Researcher: The surface this nanobody covers is a helical face of a DUF309 domain-containing protein from Cyanophyceae, where a tryptophan and several aliphatic side chains lie among charged ones.

The target is: MPSSSFWQGVTQFNQQQFYDCHDTFEELWMEAPIYDRAFYQGLLQIAVGCYHLSNSNWRGAVILLGEGMGRLEKYEPFYYQVNVSQLLDESNQLLDQLKEIGEEEIINWVEHFQATSLPKIVTVKEENNDS

The starting nanobody is: QVQLQESGGGLVQPGGSLRLSCAASGSIISGFDVGWYRQAPGKQREPVAISFSEVFSMYAEPVKGRFTISRDNAQNKVYLQMNSLKPEDTAVYYCWLYDFDPEEESWGQGTQVTVSS

Co-folded model of the target and the binder:
């Protein structure tokens, strides 16, 4: 059962407060049982990858997005009520865009990119309420 | 099977420095989490510093700003530079490697660090 700190980290992630999100998920990792560490690590690295992107650090963004996605693969499709597959799909779309533009274009790309291109942590229960 | 061998522990005065080294064999460390845990007398083993990649590391709060982890993937080694050592840093320090597929931890035998005047 995830803690209130976990949901705080999710909120920080979705509000694009990636530095605060990093601190929250780092603390969760330090206290987590071994089987949950890769989950928190994956979320943490995607958040830090997005932070590096906002600072025009192409290499840090590409490396951390890729590493974070790799950590999350075994938790697909859902874990702790998180739609992990959707997070991976959105993160992969971002990673593909970064690889396509390359390091030399990162500053111009960041100046014009849309915050809606950043991945979100989506919960699984929203779909059941639409009908 | 990954084997880990630590070196560099010893006796040091408060304020001094040590550099721990861990050599891995049986696999390359690239793609694994590697780092250091410690166990003080009468306490549980706790993480100290973990390198998740060449660009991402985490540190336990008591050592932030004083310890630096680094990895050398080409030489298959991980290091812990420990500066401004305090008596509270006295512990056995263990090299640690985590392989997430299959999920396995590997531990070194440990090296004693003693900070005393």
């Amino acid at each position: 059962m995830p803690s209130s700190s976990f949901w705080q980290g999710v909120t920080q992630f979705n509000q694009q407060q990636f530095y605060d999100c990093h601190d929250t998920f780092e603390e969760l990792w330090m206290e987590a049982p071994i089987y949950d560490r890769a989950f928190y690590q994956g979320l943490l690295q995607i958040a830090v990858g997005c932070y590096h992107l906002s600072n025009s650090n192409w290499r840090g963004a590409v490396i951390l997005l890729g590493e974070g996605m790799g950590r999350l693969e075994k938790y697909e499709p859902f874990y702790y009520q998180v739609n992990v597959s959707q997070l991976l799909d959105e993160s992969n779309q971002l990673l593909d865009q970064l690889k396509e533009i390359g390091e030399e274009e990162i500053i111009n790309w960041v100046e014009h990119f849309q915050a809606t291109s950043l991945p979100k942590i989506v919960t699984v229960k929203e779909e059941n309420n639409d009908s | 099977q990954v084997q880990l061998q630590e070196s560099g522990g010893g006796l040091v005065q408060p304020g001094g420095s040590l550099r721990l080294s861990c050599a891995a064999s049986g696999s390359i460390i690239s793609g694994f989490d590697v780092g250091w845990y410690r166990q003080a007398p009468g306490k549980q083993r706790e993480p100290v510093a973990i390198s998740f990649s060449e660009v991402f590391s985490m540190y336990a709060e008591p050592v932030k700003g004083r310890f630096t982890i680094s990895r050398d993937n080409a030489q298959n080694k991980v290091y812990l530079q420990m500066n401004s050592l305090k008596p509270e840093d006295t512990a056995v320090y263990y090299c640690w490697l985590y392989d997430f597929d299959p999920e396995e931890e590997s531990w070194g035998q440990g090296t004693q660090v003693t900070v005393s005047s």

How do they meet?

Modeller: The structures and outcomes here all come from computation, not from measurements of affinity. Numbering runs sequentially along each chain, without an antibody scheme. The binder's CDR2 covers target Trp29, Leu44, Ile63 and Leu64. CDR1 reaches target Arg71, CDR3 meets target Ile34, Arg71 and Lys74, and the framework adds further contacts.

Researcher: What does Phe52→Trp/Val55→Arg/Phe100→Trp do to the binder?

Modeller: It is predicted to weaken binding greatly. Originally, Phe52 rests on target Trp29 and Gln41, Val55 on target Ile63, and Phe100 on target Arg71. Larger rings and a charge beside a hydrophobic residue may fit badly, but the mutant cannot be placed reliably. The start remains the running best.

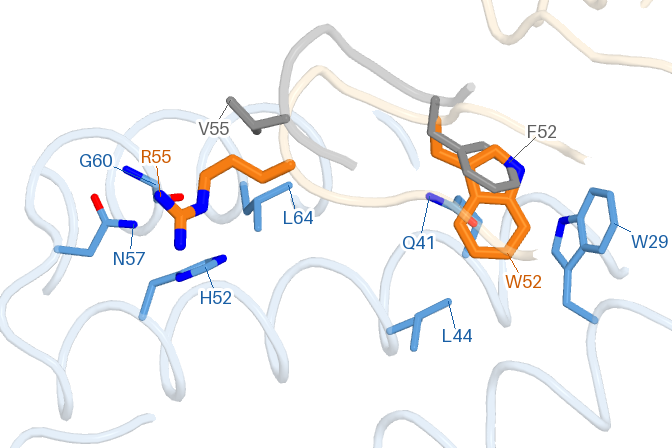
Phe52→Trp/Val55→Arg is overlaid on the earlier pose, with old side chains gray, new ones orange, and target residues, including Trp29, Gln41 and Leu64, blue. In every panel, a dashed line is a polar contact in that particular model; the discussion ignores those that don't recur across predictions.

Researcher: And Met58→Trp/Phe100→Lys?

Modeller: This is a much poorer predicted binder, with no dependable pose. In CDR2, flexible Met58 fits against target Glu26, Trp29 and Leu44, where a rigid indole may be too bulky. Lys100 could also be repelled by target Arg71.

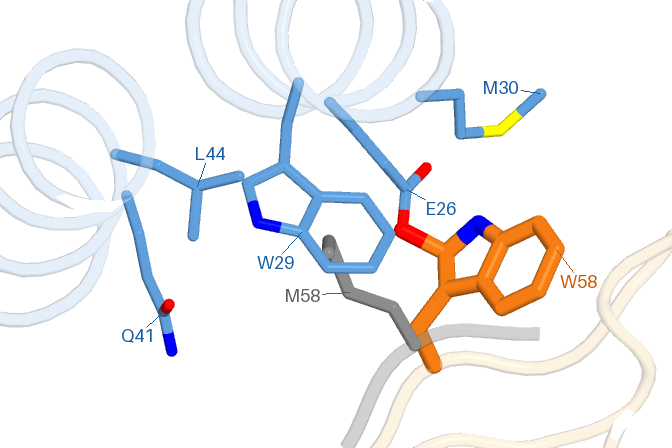
Met58→Trp is shown with target Glu26, Trp29, Met30 and Leu44.

Researcher: What about Phe32→Tyr/Tyr59→Lys?

Modeller: The predicted effect is positive, and this becomes the running best. The contacts do not explain why. Position 32 in CDR1 has no stable contact either way, and position 59 in CDR2 only grazes target Glu26 and Met30. Binder Phe56 even loses touch with target Val48.

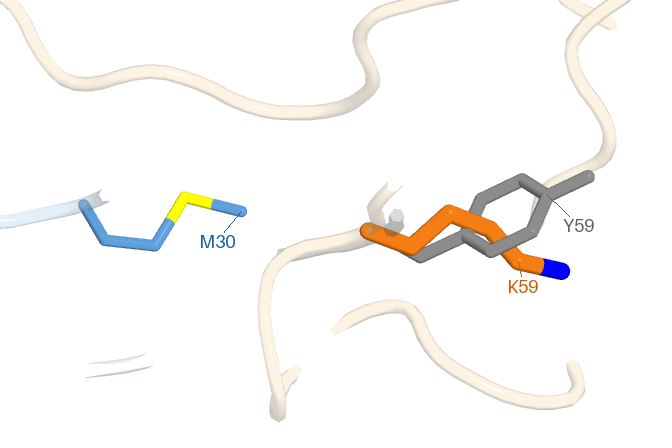
Tyr59→Lys is shown beside target Met30.

Researcher: On that background, Phe52→Leu/Phe56→Tyr/Phe100→Pro?

Modeller: The mutant is a better predicted binder, so all three carry forward. Leu52 keeps the contacts with target Trp29 and Gln41. Tyr56 stays against target Leu44, trades Gln45 and Leu64 for His22 and Val48, and hydrogen-bonds to Glu26, which a phenylalanine side chain cannot do. Pro100 retains target Arg71 but gives up Ala38 and Lys74.

Elsewhere, binder Asp33 gains a hydrogen bond to target Gln41, and the Gly31 backbone one to target Arg71. Binder Met58 shifts from target Leu44 to Met30, and binder Lys64 loses its salt bridge to target Glu26. The new hydroxyl plausibly helps, though its contribution is not isolated.

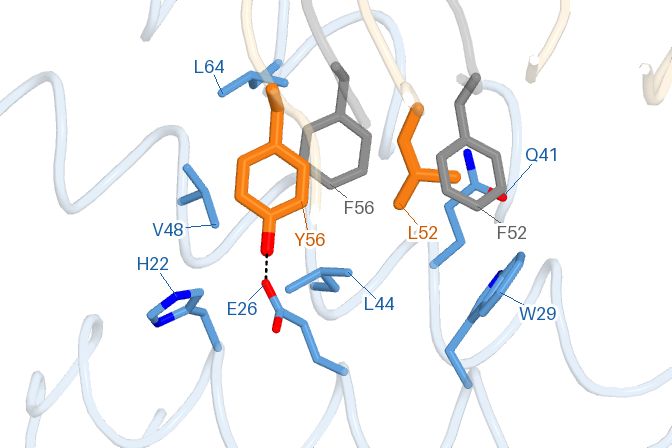
Phe52→Leu/Phe56→Tyr is shown among target His22, Glu26, Trp29 and Leu44.

Researcher: How does Asp33→Gly/Val55→Thr/Glu105→Asp fare?

Modeller: Its predicted effect is strongly negative, and its placement is uncertain. Glycine removes the side chain that bonds to target Gln41 and Arg71. Threonine brings polarity toward target Ile63 and Leu64, while the shorter Asp105 in CDR3 may not preserve the salt bridge to target Arg37.

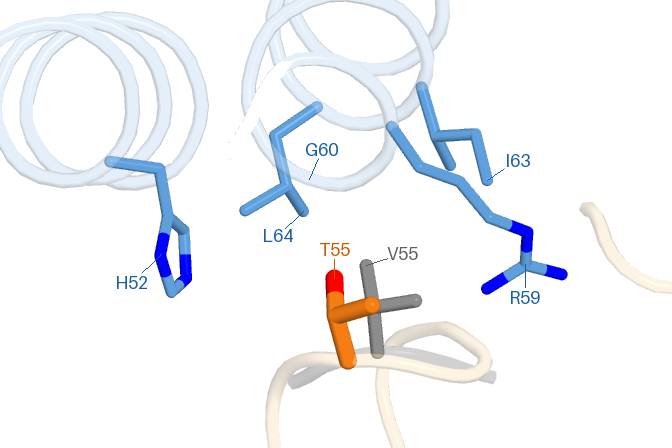
Val55→Thr is overlaid on the earlier pose near target Ile63 and Leu64.

Researcher: And Leu52→Phe/Tyr56→Arg?

Modeller: Binding is predicted to weaken sharply, and no clear pose emerges. Phe52 is accommodated in the starting design, so suspicion falls more on Arg56, which would replace a ring with a charged chain beside target Leu44 and Val48.

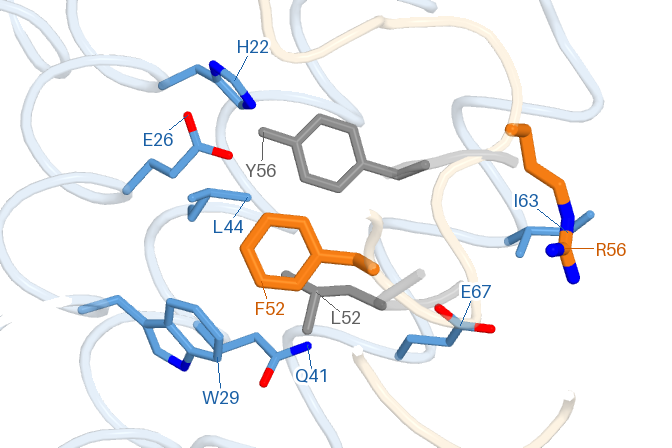
Leu52→Phe/Tyr56→Arg is shown with target Glu26, Trp29, Gln41 and Leu44.

Researcher: What happens with Gly31→Pro/Asp33→Asn/Lys59→Tyr/Glu103→Asp?

Modeller: Together they are predicted to strengthen binding, giving a new running best. Pro31 keeps the backbone hydrogen bond to target Arg71. Neutral Asn33 loses the salt bridge to that arginine but still bonds to target Gln41, and the restored Tyr59 only brushes target Met30. Asp103 keeps the salt bridge to target Lys74 while its packing moves to Tyr35.

Binder Tyr98 also gains a hydrogen bond to the backbone of target Ile34, and the Pro100 backbone one to target Lys74, although Tyr56 leaves target His22. CDR3 may simply sit more snugly.

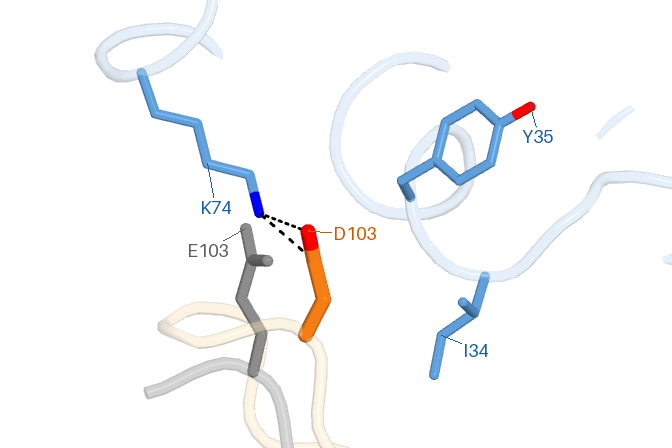
Glu103→Asp is shown near target Ile34, Tyr35 and Lys74, with the old binder overlaid on the new pose.

Researcher: From there, Val55→Ala/Asp103→Met/Glu105→Ile?

Modeller: That makes a far poorer predicted binder, without a trustworthy pose. The hydrophobic replacements cannot form the two acids' salt bridges to target Lys74 and Arg37, and alanine offers target Ile63 less surface. Any of these losses could matter.

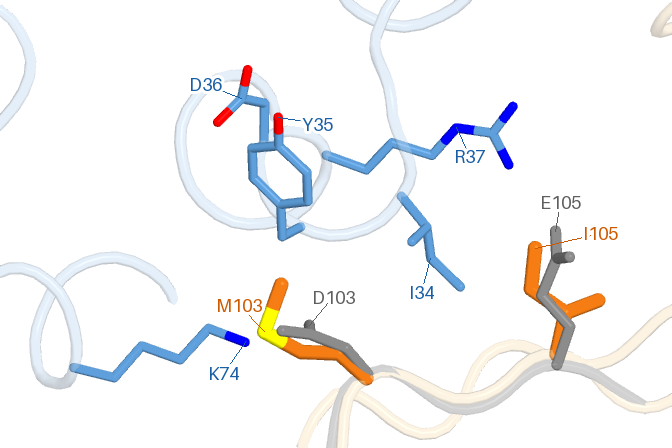
Asp103→Met/Glu105→Ile is overlaid on the earlier pose beside target Ile34, Tyr35, Arg37 and Lys74.

Researcher: What of Asn33→Ser/Leu52→Ser/Ser53→His/Tyr56→Asn?

Modeller: The predicted effect is large and negative. With the pose unresolved, I can only infer that small polar residues at 52 and 56 cover target Trp29, Leu44, Val48 and Leu64 poorly. The hydrogen bonds from Asn33 to target Gln41 and Ser53 to target Glu67 are also at risk.

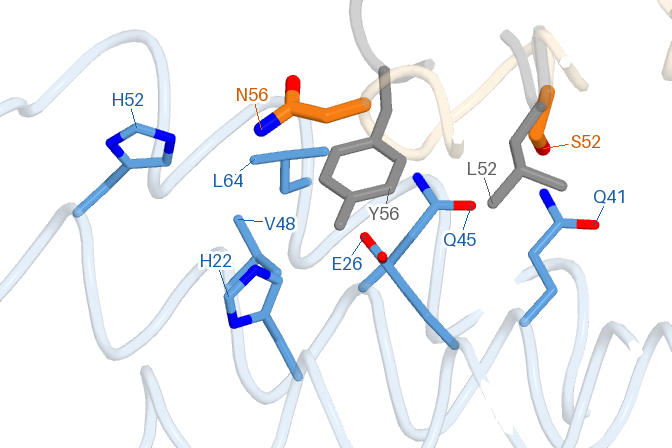
Leu52→Ser/Tyr56→Asn is overlaid on the earlier pose near target Glu26, Gln41, Val48 and Leu64.

Researcher: And Val55→Met/Trp96→Glu/Glu105→Phe?

Modeller: These are predicted to weaken binding severely, leaving no reliable placement. Trp96 in CDR3 lies against target Trp29, where a carboxylate is probably a poor substitute. Phe105 cannot form a salt bridge with target Arg37, and Met55 may crowd target Ile63.

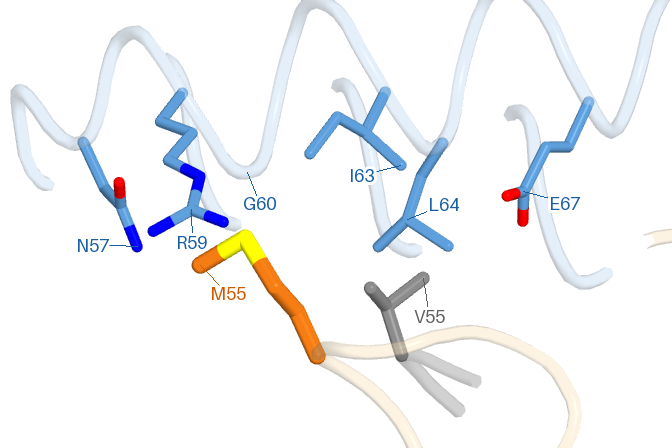
Val55→Met is shown with target Ile63, Leu64 and Glu67.

Researcher: How about Pro31→Leu/Val55→Asp/Tyr56→Phe?

Modeller: It is a much poorer predicted binder whose new contacts are unclear. Asp55 would put a charge against target Ile63, and Phe56 lacks the hydroxyl for target Glu26. Leu31 might also loosen the backbone that bonds to target Arg71.

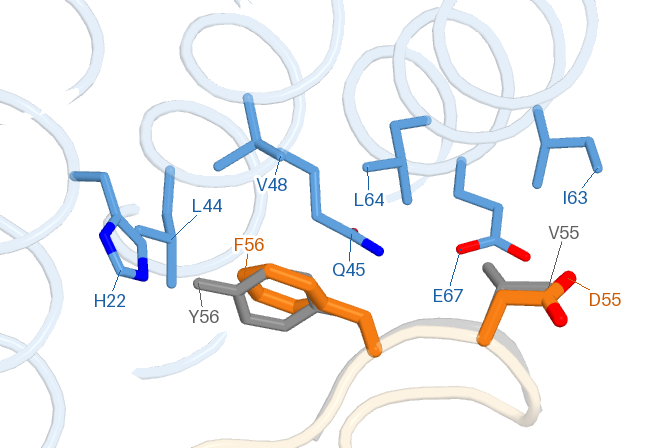
Val55→Asp/Tyr56→Phe is shown among target Leu44, Val48, Ile63 and Leu64.

Researcher: What does Tyr32→Glu/Ile50→Met/Met58→Asn/Glu104→Gly give?

Modeller: A strongly negative predicted effect, and no settled pose. Tyr32 and Glu104 hardly meet the target, whereas Ile50 and Met58 both cover target Trp29, with Met58 also reaching target Glu26 and Met30. Disturbing that cover is a plausible cause.

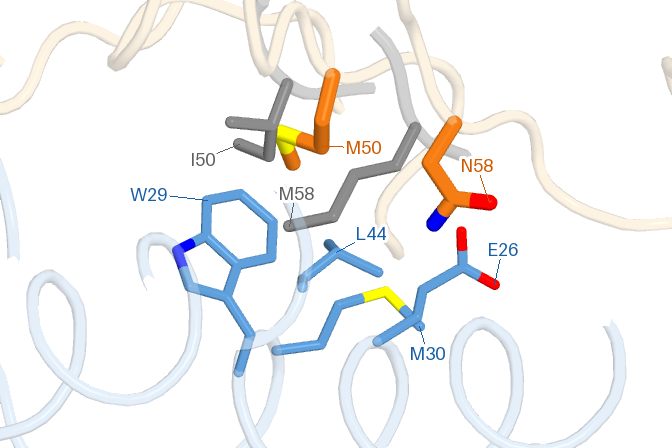
Ile50→Met/Met58→Asn is shown with target Glu26, Trp29 and Met30.

Researcher: And Leu52→Phe/Tyr56→Phe/Pro100→Phe/Pro102→Leu?

Modeller: Binding is predicted to weaken greatly. Positions 52 and 100 keep their partners, and 102 has no lasting contact either way. Phe56 still lies on target Leu44, Val48 and Leu64 and adds Gln45, but loses the hydrogen bond to Glu26. That is the clearest change, though it may not explain the whole drop.

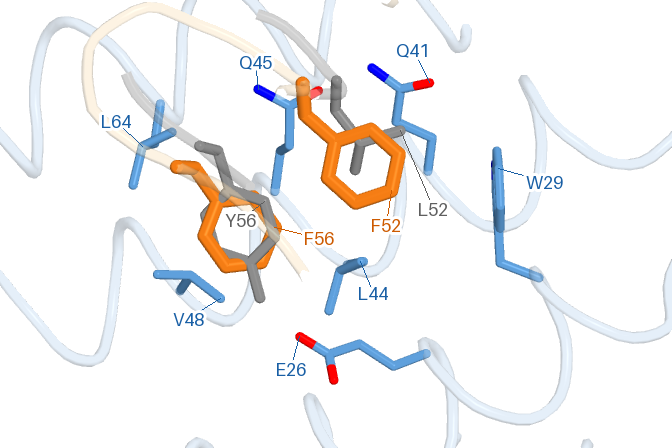
Leu52→Phe/Tyr56→Phe is shown with target Glu26, Trp29, Leu44 and Gln45.

Researcher: What about Ile50→His/Leu52→Ala/Tyr56→Phe/Glu104→Asp?

Modeller: This mutant is a far poorer predicted binder. His50 still meets target Trp29, and position 104 still skims target Ile34. However, Ala52 loses target Trp29 and scarcely reaches Gln41, while Phe56 again forfeits the bond to target Glu26. Both losses probably contribute.

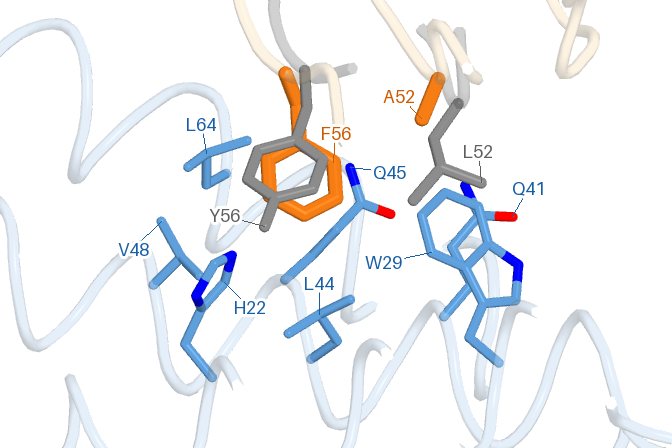
Leu52→Ala/Tyr56→Phe is shown among target Trp29, Gln41, Leu44 and Val48.

Researcher: And Leu52→Glu/Tyr59→Asn?

Modeller: The pair is predicted to weaken binding markedly, with no convincing pose. Tyr59 is peripheral, so the likelier problem is a charge replacing leucine against target Trp29.

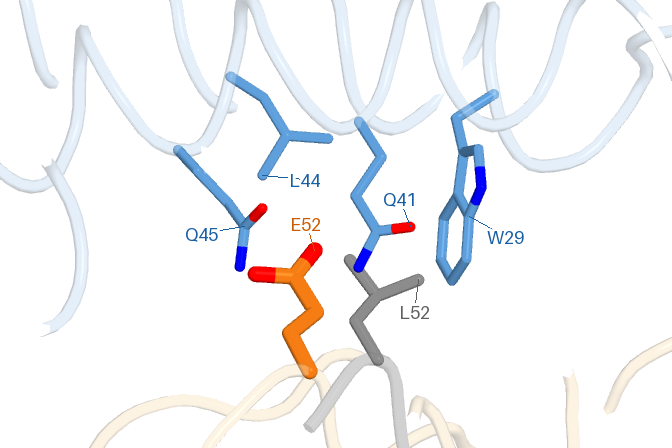
Leu52→Glu is shown with target Trp29, Gln41, Leu44 and Gln45.

Researcher: How does Ile50→Arg/Tyr98→Asp/Pro100→Thr/Asp103→Arg fare?

Modeller: The predicted effect is heavily negative. Arg50 still contacts target Trp29, but Asp98 loses the hold on target Ile34, and Thr100 only grazes target Arg71, with no bond to Lys74. Arg103 gives up the salt bridge to target Lys74 and lies against Ile34 and Arg37, where like charges probably repel. Binder Tyr37, Pro47 and Glu105 also lose their respective contacts with target Arg37, Met30 and Ile34.

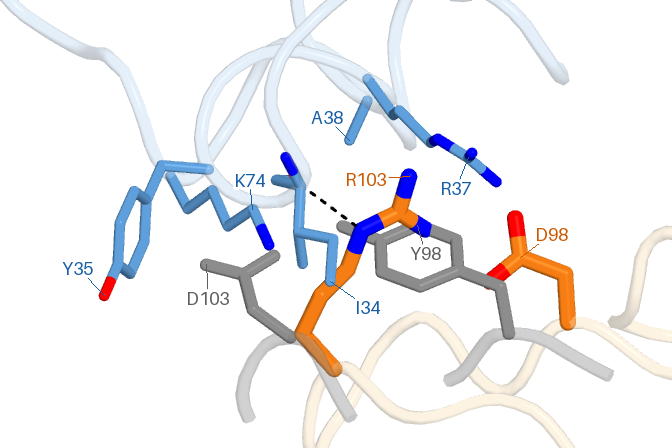
Tyr98→Asp/Asp103→Arg is shown near target Ile34, Tyr35, Arg37 and Lys74.

Researcher: Which design is best overall?

Modeller: The one carrying Gly31→Pro/Phe32→Tyr/Asp33→Asn/Phe52→Leu/Phe56→Tyr/Phe100→Pro/Glu103→Asp, with position 59 back to tyrosine. It is a far better predicted binder than the start, and its interface is modelled with confidence.

Its sequence is: QVQLQESGGGLVQPGGSLRLSCAASGSIISPYNVGWYRQAPGKQREPVAISLSEVYSMYAEPVKGRFTISRDNAQNKVYLQMNSLKPEDTAVYYCWLYDPDPDEESWGQGTQVTVSS

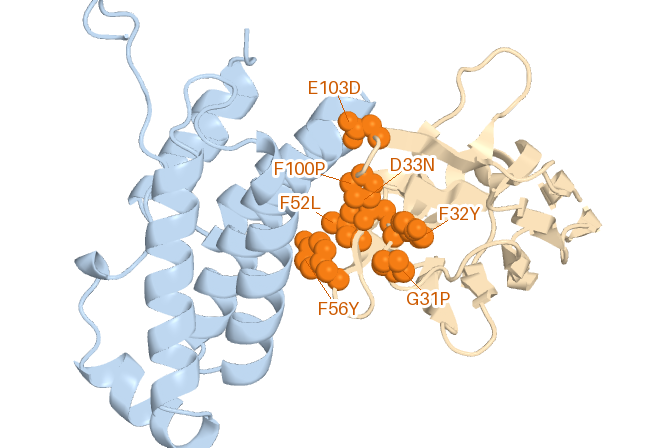
The whole final complex shows the target in pale blue and the binder in pale orange, with side chains that differ from the start as orange spheres.

Researcher: So what does this target want from a binder?

Modeller: Every mutant combines substitutions, so single-position preferences are inferences. The predictions favor hydrophobic cover for target Trp29, from binder Ile50, Leu52, Met58 and Trp96, and a compact Val55 against target Ile63. At 56 they favor tyrosine, whose ring covers target Leu44, Val48 and Leu64 while its hydroxyl reaches Glu26.

Around that core, they favor hydrogen bonds from binder Asn33, Tyr37, Ser53 and Tyr98 to target Gln41, Arg37, Glu67 and the Ile34 backbone, respectively. Prolines fit at 31 and 100, with backbones bonding to target Arg71 and Lys74, and acids at 103 and 105 pair with target Lys74 and Arg37. They disfavor charged or much smaller side chains in the hydrophobic core, losing the Tyr56 hydroxyl, and replacing those CDR3 acids with hydrophobic or positive residues.